# A minibinder against a winged helix-turn-helix regulator

The target was a winged helix-turn-helix transcriptional regulator from Pyramidobacter porci, possibly just one domain of it.

Target sequence: MEHLVLFKALADGTRLKIVRLLLEHRRCVRALARELELSEAAVSQHLKVLREADIVIGQRRGYFMHYDVDRRTLQDLARGIGDLGAVGRACPPDERSCPNAGARCRSDFSTDDGRETKEERQ

Starting binder, 90 residues: STLQSLKSLIKDNKDEAEDIYEEVERQGLSIISQIKVFHDTLATKNGVSPKEKEEQFELMKSLFERFKAENPGIKDLTLNDLLGYIVKQQ

Modelled complex:
């Protein structure tokens, strides 16, 4: 699963709080540590996990280092979850013992383009 | 020199300066107003005399203009960019 790293990075209460705070506006480590009542070292370790998953970007330009969320990464994850929930089932034409064979076995395997809600796209 | 005292003000008080910068950035001020509020707050908290404070602020404005002239391709220069520029000046 190409999104497993993203899921693991977000599966933490503190990291979800960090992401929410950074979506409000960009912040430095000191500001995050203050708001979360954590040490700067602890926050830095959480930021490392988020950055390695491409959820958070560190801004290196200027005198102070601050962090922001890459919203494209979150949008890509949401699309992937939507695609997973939309995987269709098919009964191949030659399946005699298809478990869905009560008159409603579908032969149409929907093509999922993943860019919009499936109902509206299809 | 005014430059050296300005650089020392920023560098020697980096954590405090960062806290002030974070607050100023959230206020949505023009860049010149951000420079003024940042410098006035940091300088006042660190006991910079009114005369030196005025000299430092005028220097920050002139350095911002020089920074813009040296970087004509950058459209949205920030207070954070200026601070990085200042601390590197000789």
């Amino acid at each position: 699963m190409e999104h497993l790293v993203l899921f693991k990075a977000l599966a933490d209460g503190t990291r979800l709080k960090i992401v929410r705070l950074l979506l409000e506006h960009r912040r430095c480590v000191r500001a995050l540590a203050r708001e979360l009542e954590l040490s700067e070292a602890a926050v830095s370790q959480h930021l490392k996990v988020l950055r390695e998953a491409d959820i958070v970007i560190g801004q290196r330009r200027g005198y102070f280092m601050h962090y922001d969320v890459d919203r494209r990464t979150l949008q890509d994850l949401a699309r992937g979850i939507g695609d997973l929930g939309a995987v269709g089932r098919a009964c191949p034409p030659d399946e005699r013992s298809c478990p869905n064979a009560g008159a409603r076995c579908r032969s149409d395997f929907s093509t999922d383009d993943g860019r919009e809600t499936k109902e509206e796209r299809q | 020199s005014t430059l050296q005292s300005l650089k020392s003000l920023i560098k020697d008080n980096k954590d405090e300066a960062e806290d002030i910068y974070e607050e100023v950035e959230r206020q949505g001020l023009s860049i010149i107003s951000q420079i003024k509020v940042f410098h006035d707050t940091l300088a006042t908290k660190n006991g910079v005399s009114p005369k030196e404070k005025e000299e430092q602020f005028e220097l920050m404005k002139s350095l911002f203009e020089r920074f813009k002239a040296e970087n004509p391709g950058i459209k949205d220069l920030t207070l954070n960019d200026l601070l990085g520029y200042i601390v590197k000046q000789q």

The target's site included a loop from H25 to C28, a helix bearing R30, A31 and R34, and a loop from R60 to M65 leading into strand residue H66. The binder faced it mainly with helices 2 and 5. Every structure and binding effect here was computed, not measured.

Each mutant was built on the current lead, initially the starting binder. Mutations are always in the binder, and the residues they contact are the target's.

## Helices 2 and 5 across the site

The first mutant combined Y to G at position 21 with R to Y at position 26. The old residues lay against target F64 and H25, respectively. The pair was predicted to be neutral, leaving the lead unchanged. G21 made no lasting contact, while Y26 stayed against H25 and hydrogen-bonded to the backbone of target R26. Gain and loss may have cancelled.

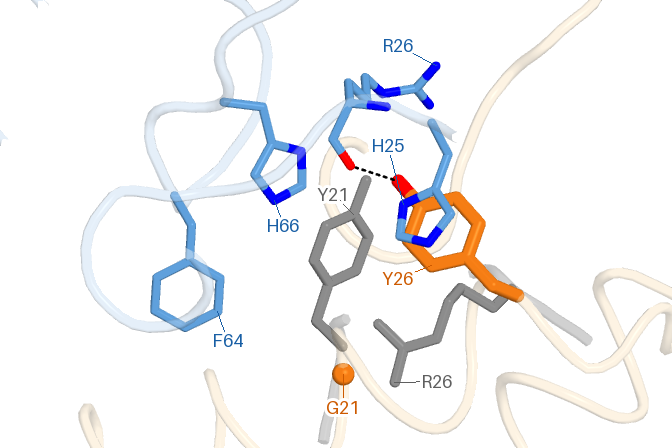
R to Y at position 26 and Y to G at 21 near target H25, R26, F64 and H66, with old side chains gray, new ones orange and the target blue. Here and below, any dashes link polar atoms that lie close in one sampled model; the text follows the consensus of the predictions, so the two can differ.

Next came Y to F at position 21, beside target F64, and N to Q at position 80, where asparagine hydrogen-bonded to the backbone of R61, Y63 and F64. The predicted effect was deleterious. Both new residues reached H66, but Q80 lost the bonds to Y63, suggesting that the longer amide fitted this loop poorly.

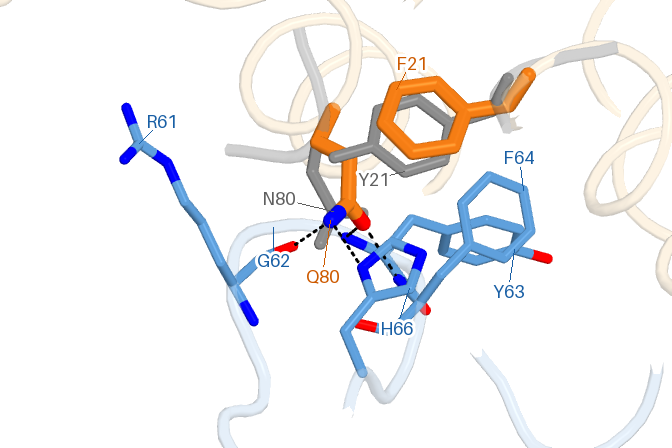
N to Q at position 80 and Y to F at 21, with target R61 to F64 and H66.

E to Q at position 18 and D to N at position 81 replaced acids that formed salt bridges with target R30 and R61. This mutant was predicted to be deleterious. Q18 still rested on C28 and F64, and N81 only grazed the target. Both bridges disappeared, so charge probably mattered beyond shape.

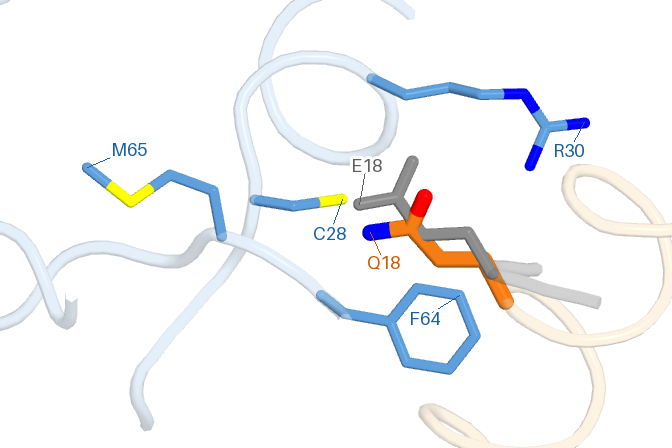
E to Q at position 18, with target C28, R30, F64 and M65.

K to Y at position 14 changed a residue lying on target Y63 and F64, while D to F at position 19 changed one bridging R30 and R34. The prediction was deleterious. Y14 kept both aromatic neighbours, but F19 merely brushed R34, making the lost salt bridges the likelier cause.

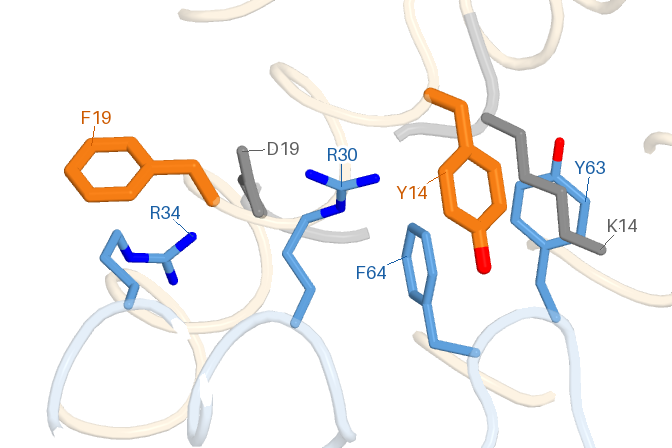
K to Y at position 14 and D to F at 19, with target R30, R34, Y63 and F64.

## Contacts with the two target loops

E to D at position 25 shortened the acid paired with target R26. It came with F to M at position 67, which had no stable target contact. Predicted to be beneficial, this mutant became the current lead. D25 kept the salt bridge and added packing and hydrogen bonds with H25, perhaps because a shorter acid let the helix sit closer. M67 remained out of contact, though an indirect contribution could not be excluded.

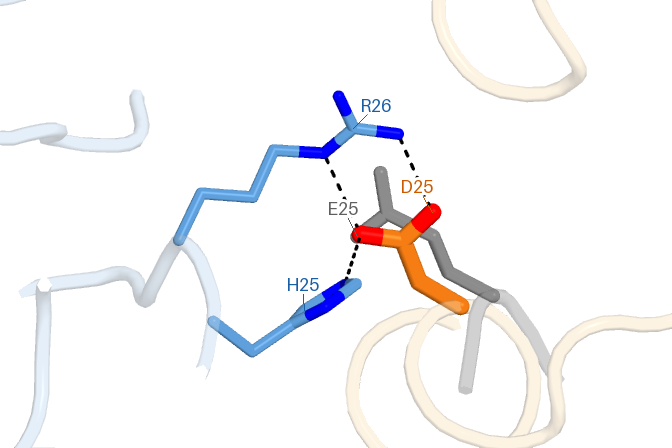
E to D at position 25, with target H25 and R26.

Y to H at position 21, against target F64, was paired with N to D at position 80, which lay on G62 and F64 and bonded to the loop backbone. The combination was predicted to be beneficial and was carried forward. H21 stayed on F64, while D80 preserved the backbone bonds and added a hydrogen bond to H66. A carboxylate of asparagine's size plausibly suited this positively charged loop, although neither mutation was tested alone.

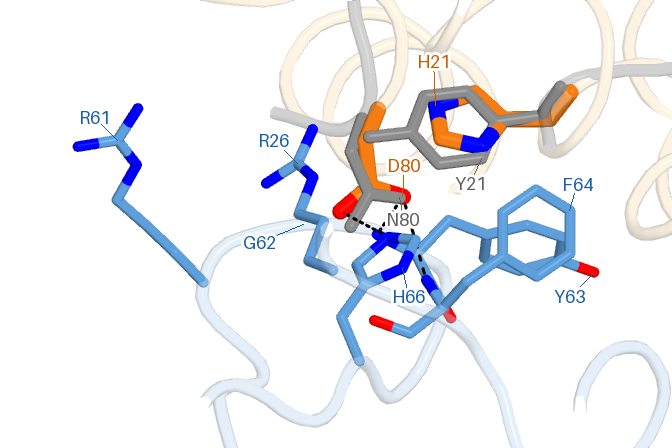
N to D at position 80 and Y to H at 21, with target R61 to F64 and H66.

D to T at position 80 and D to F at position 81 removed the acids engaging target G62 to H66 and R61, respectively. The predicted result was strongly deleterious. T80 retained backbone bonds but lost its packing and the H66 bond, and F81 only leaned on R61. Nonpolar contact apparently could not replace these polar interactions.

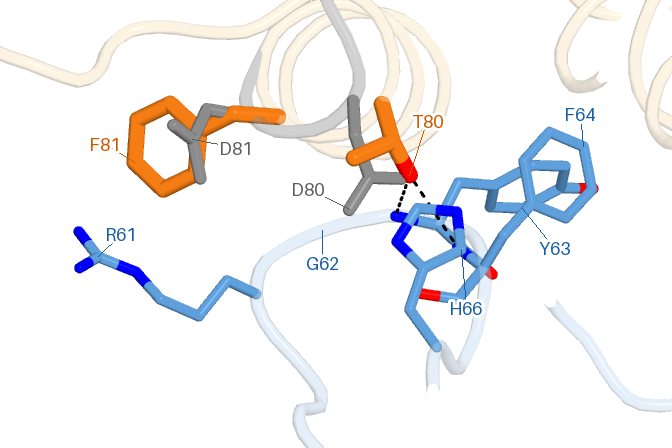
D to T at position 80 and D to F at 81, with target R61 to F64 and H66.

## Helix 2 along the arginines and aromatic rings

K to I at position 14 replaced a lysine on target Y63 and F64, near the like-charged R60. Alongside it, D to E at position 15 lengthened an acid bridging R30. Together they were predicted to be neutral and were not kept. E15 maintained the bridge, and I14 touched only Y63, so reduced repulsion may have offset reduced packing.

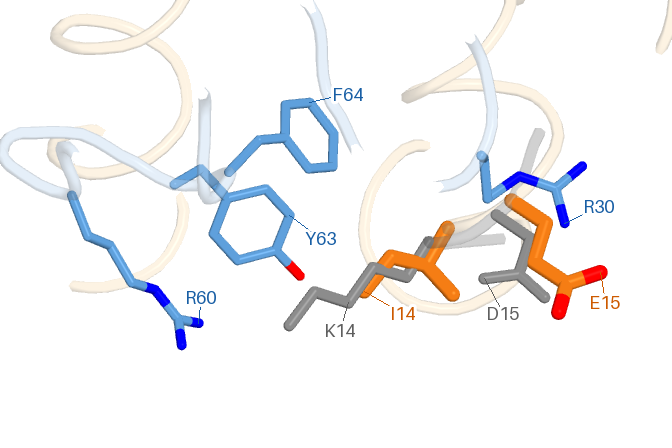
K to I at position 14 and D to E at 15, with target R30, R60, Y63 and F64.

Another mutant carried E to D at position 22 and T to S at position 78. The glutamate had contacted target R27, C28 and A31, including a bond to the C28 backbone, while the threonine grazed R26 and R61. A beneficial prediction made this the current lead. D22 gave up R27 and the backbone bond but formed a salt bridge with R34. Since S78 hardly met the target, that bridge seemed the likelier source of the gain.

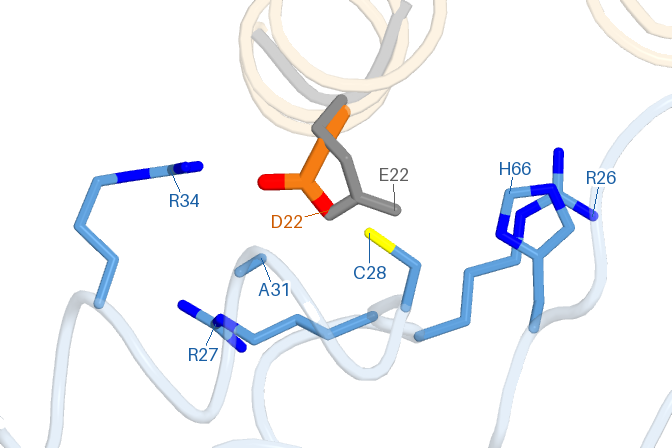
E to D at position 22, with target R26, R27, C28, A31 and R34.

K to R at position 14, on target Y63 and F64, accompanied D to E at position 25, beside H25 and R26. This was predicted to be deleterious. R14 gained hydrogen bonds to Y63 but remained near R60. E25 kept its salt bridge yet lost H25, again suggesting that the shorter acid fitted better.

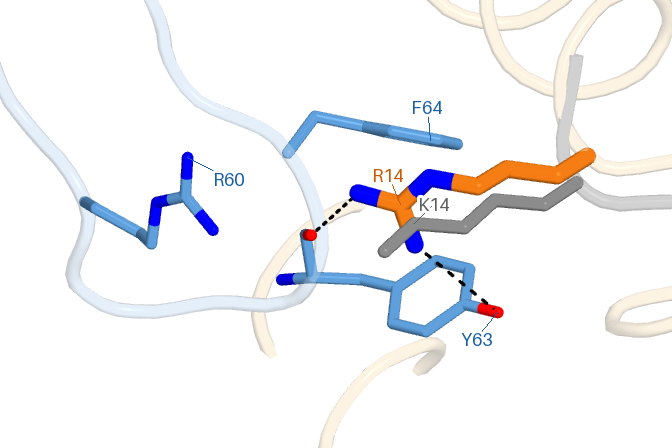
K to R at position 14, with target R60, Y63 and F64.

H to V at position 21 and D to Y at position 25 altered the contacts with target F64 and with H25 and R26. The mutant was predicted to be strongly deleterious, and no reliable bound arrangement emerged. A bulky ring replacing the short acid was a possible cause, but there were no contacts to confirm it.

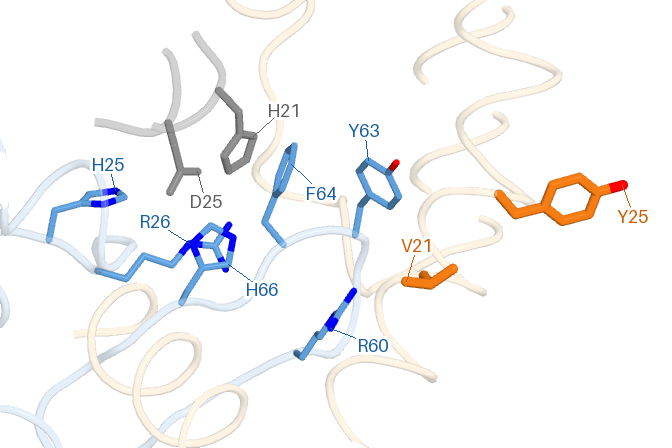
D to Y at position 25 and H to V at 21, overlaid on the lead's pose near target H25, R26 and F64.

## Helix 5 and the loop before it

D to E at both positions 80 and 81 lengthened the acids that held the target's G62 to H66 stretch and R61. Despite the conserved charge, the predicted effect was strongly deleterious. E80 kept H66 but lost most bonds to the loop backbone, and E81 lost the R61 bridge. Side-chain length thus appeared critical here.

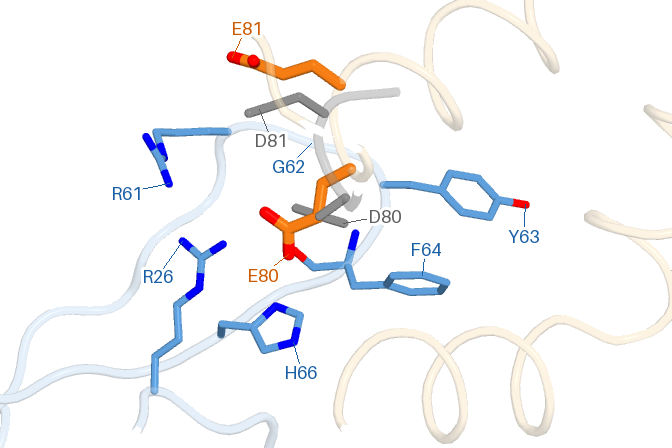
D to E at positions 80 and 81, with target R61 to F64 and H66.

D to Y at position 76 removed another salt bridge to target R61, and L to P at position 83 replaced a leucine resting on Y63 and F64. The prediction was strongly deleterious, with no dependable pose. Proline may have disrupted helix 5, although the lost charge could also have contributed.

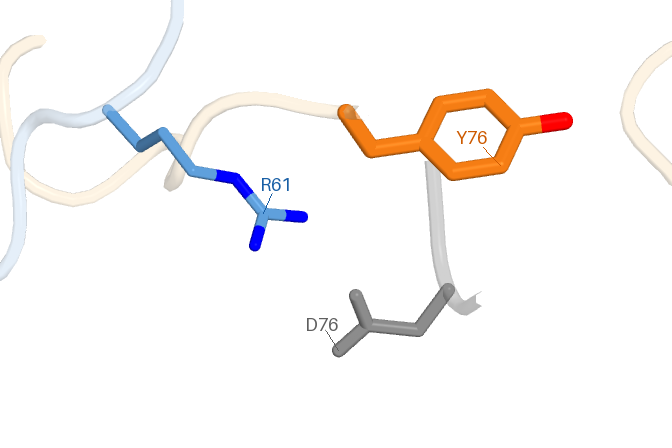
D to Y at position 76, overlaid on the lead's pose beside target R61.

## Polar contacts across both helices

D to A at position 19 and D to L at position 81 replaced the partners of target R30 and R34, and of R61. This pair was predicted to be strongly deleterious. Both new residues made only glancing contact, probably leaving the arginines less well compensated.

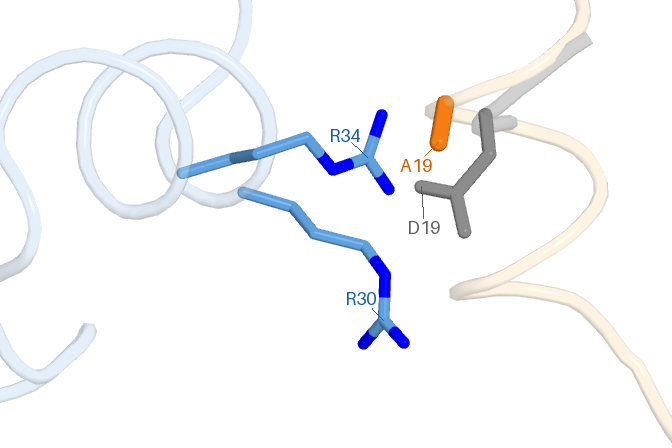
D to A at position 19, with target R30 and R34.

K to R at position 14, on target Y63 and F64, returned with D to K at position 22, where aspartate contacted C28, A31 and R34. The mutant was predicted to be strongly deleterious and could not be placed with confidence. Because R14 had appeared in a milder setback, repulsion between K22 and target R34 was a reasonable suspect.

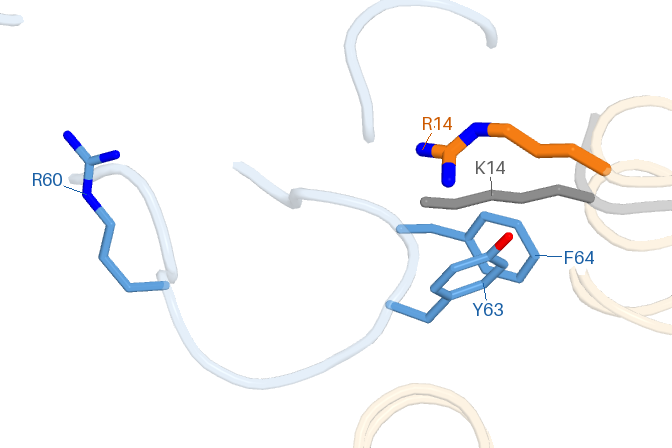
K to R at position 14, with target R60, Y63 and F64.

D to E at position 25, beside target H25 and R26, was combined with D to S at position 80, which engaged G62 to F64 and H66. The predicted outcome was strongly deleterious. E25 again lost H25, while S80 kept backbone bonds to Y63 and F64 but lost its packing and the H66 bond. Both losses probably contributed.

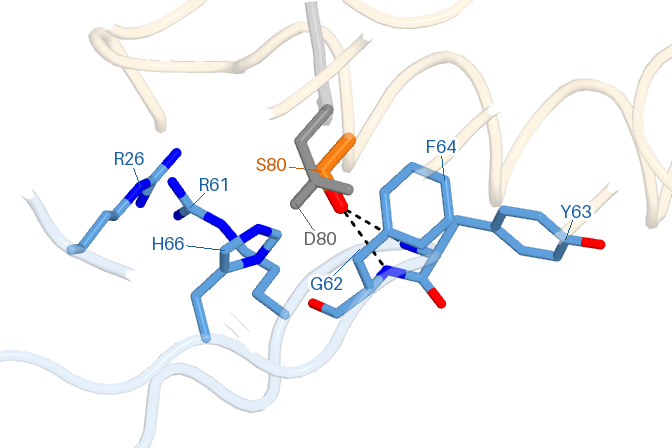
D to S at position 80, with target R61 to F64 and H66.

## What the predictions favored

The best design, predicted to be far better than the start and with a confidently modelled interface, carried H21, D22, D25, M67, S78 and D80.

Final sequence: STLQSLKSLIKDNKDEAEDIHDEVDRQGLSIISQIKVFHDTLATKNGVSPKEKEEQFELMKSLFERMKAENPGIKDLSLDDLLGYIVKQQ

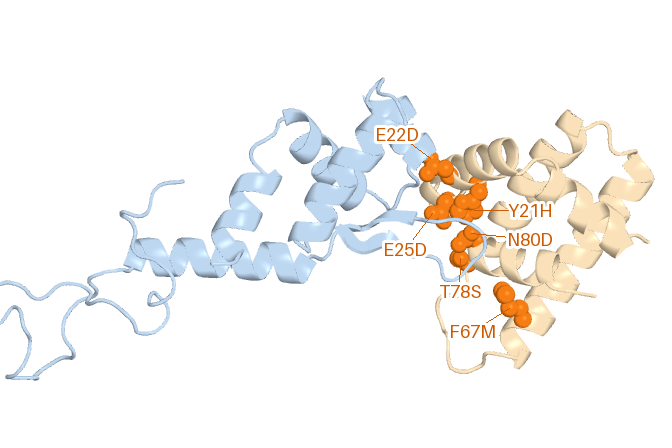
The final complex, with the target pale blue, the binder pale orange and side chains differing from the start as orange spheres.

The predictions favored acids facing the target's arginines: binder positions 15, 18, 19 and 22 toward R30 and R34, position 25 toward R26, and positions 76 and 81 toward R61. Aspartate was preferred at 22, 25, 80 and 81, with D80 bonding to the loop backbone and H66, whereas position 15 appeared to tolerate glutamate. Binder I10, K14, H21, L83 and V87 covered target Y63 and F64, and added aromatic bulk at 14 showed no predicted benefit.

Because mutations came in pairs, these preferences remained inferences. The predictions argued against neutralizing or reversing the acids, lengthening the closely fitted aspartates, and placing proline in helix 5.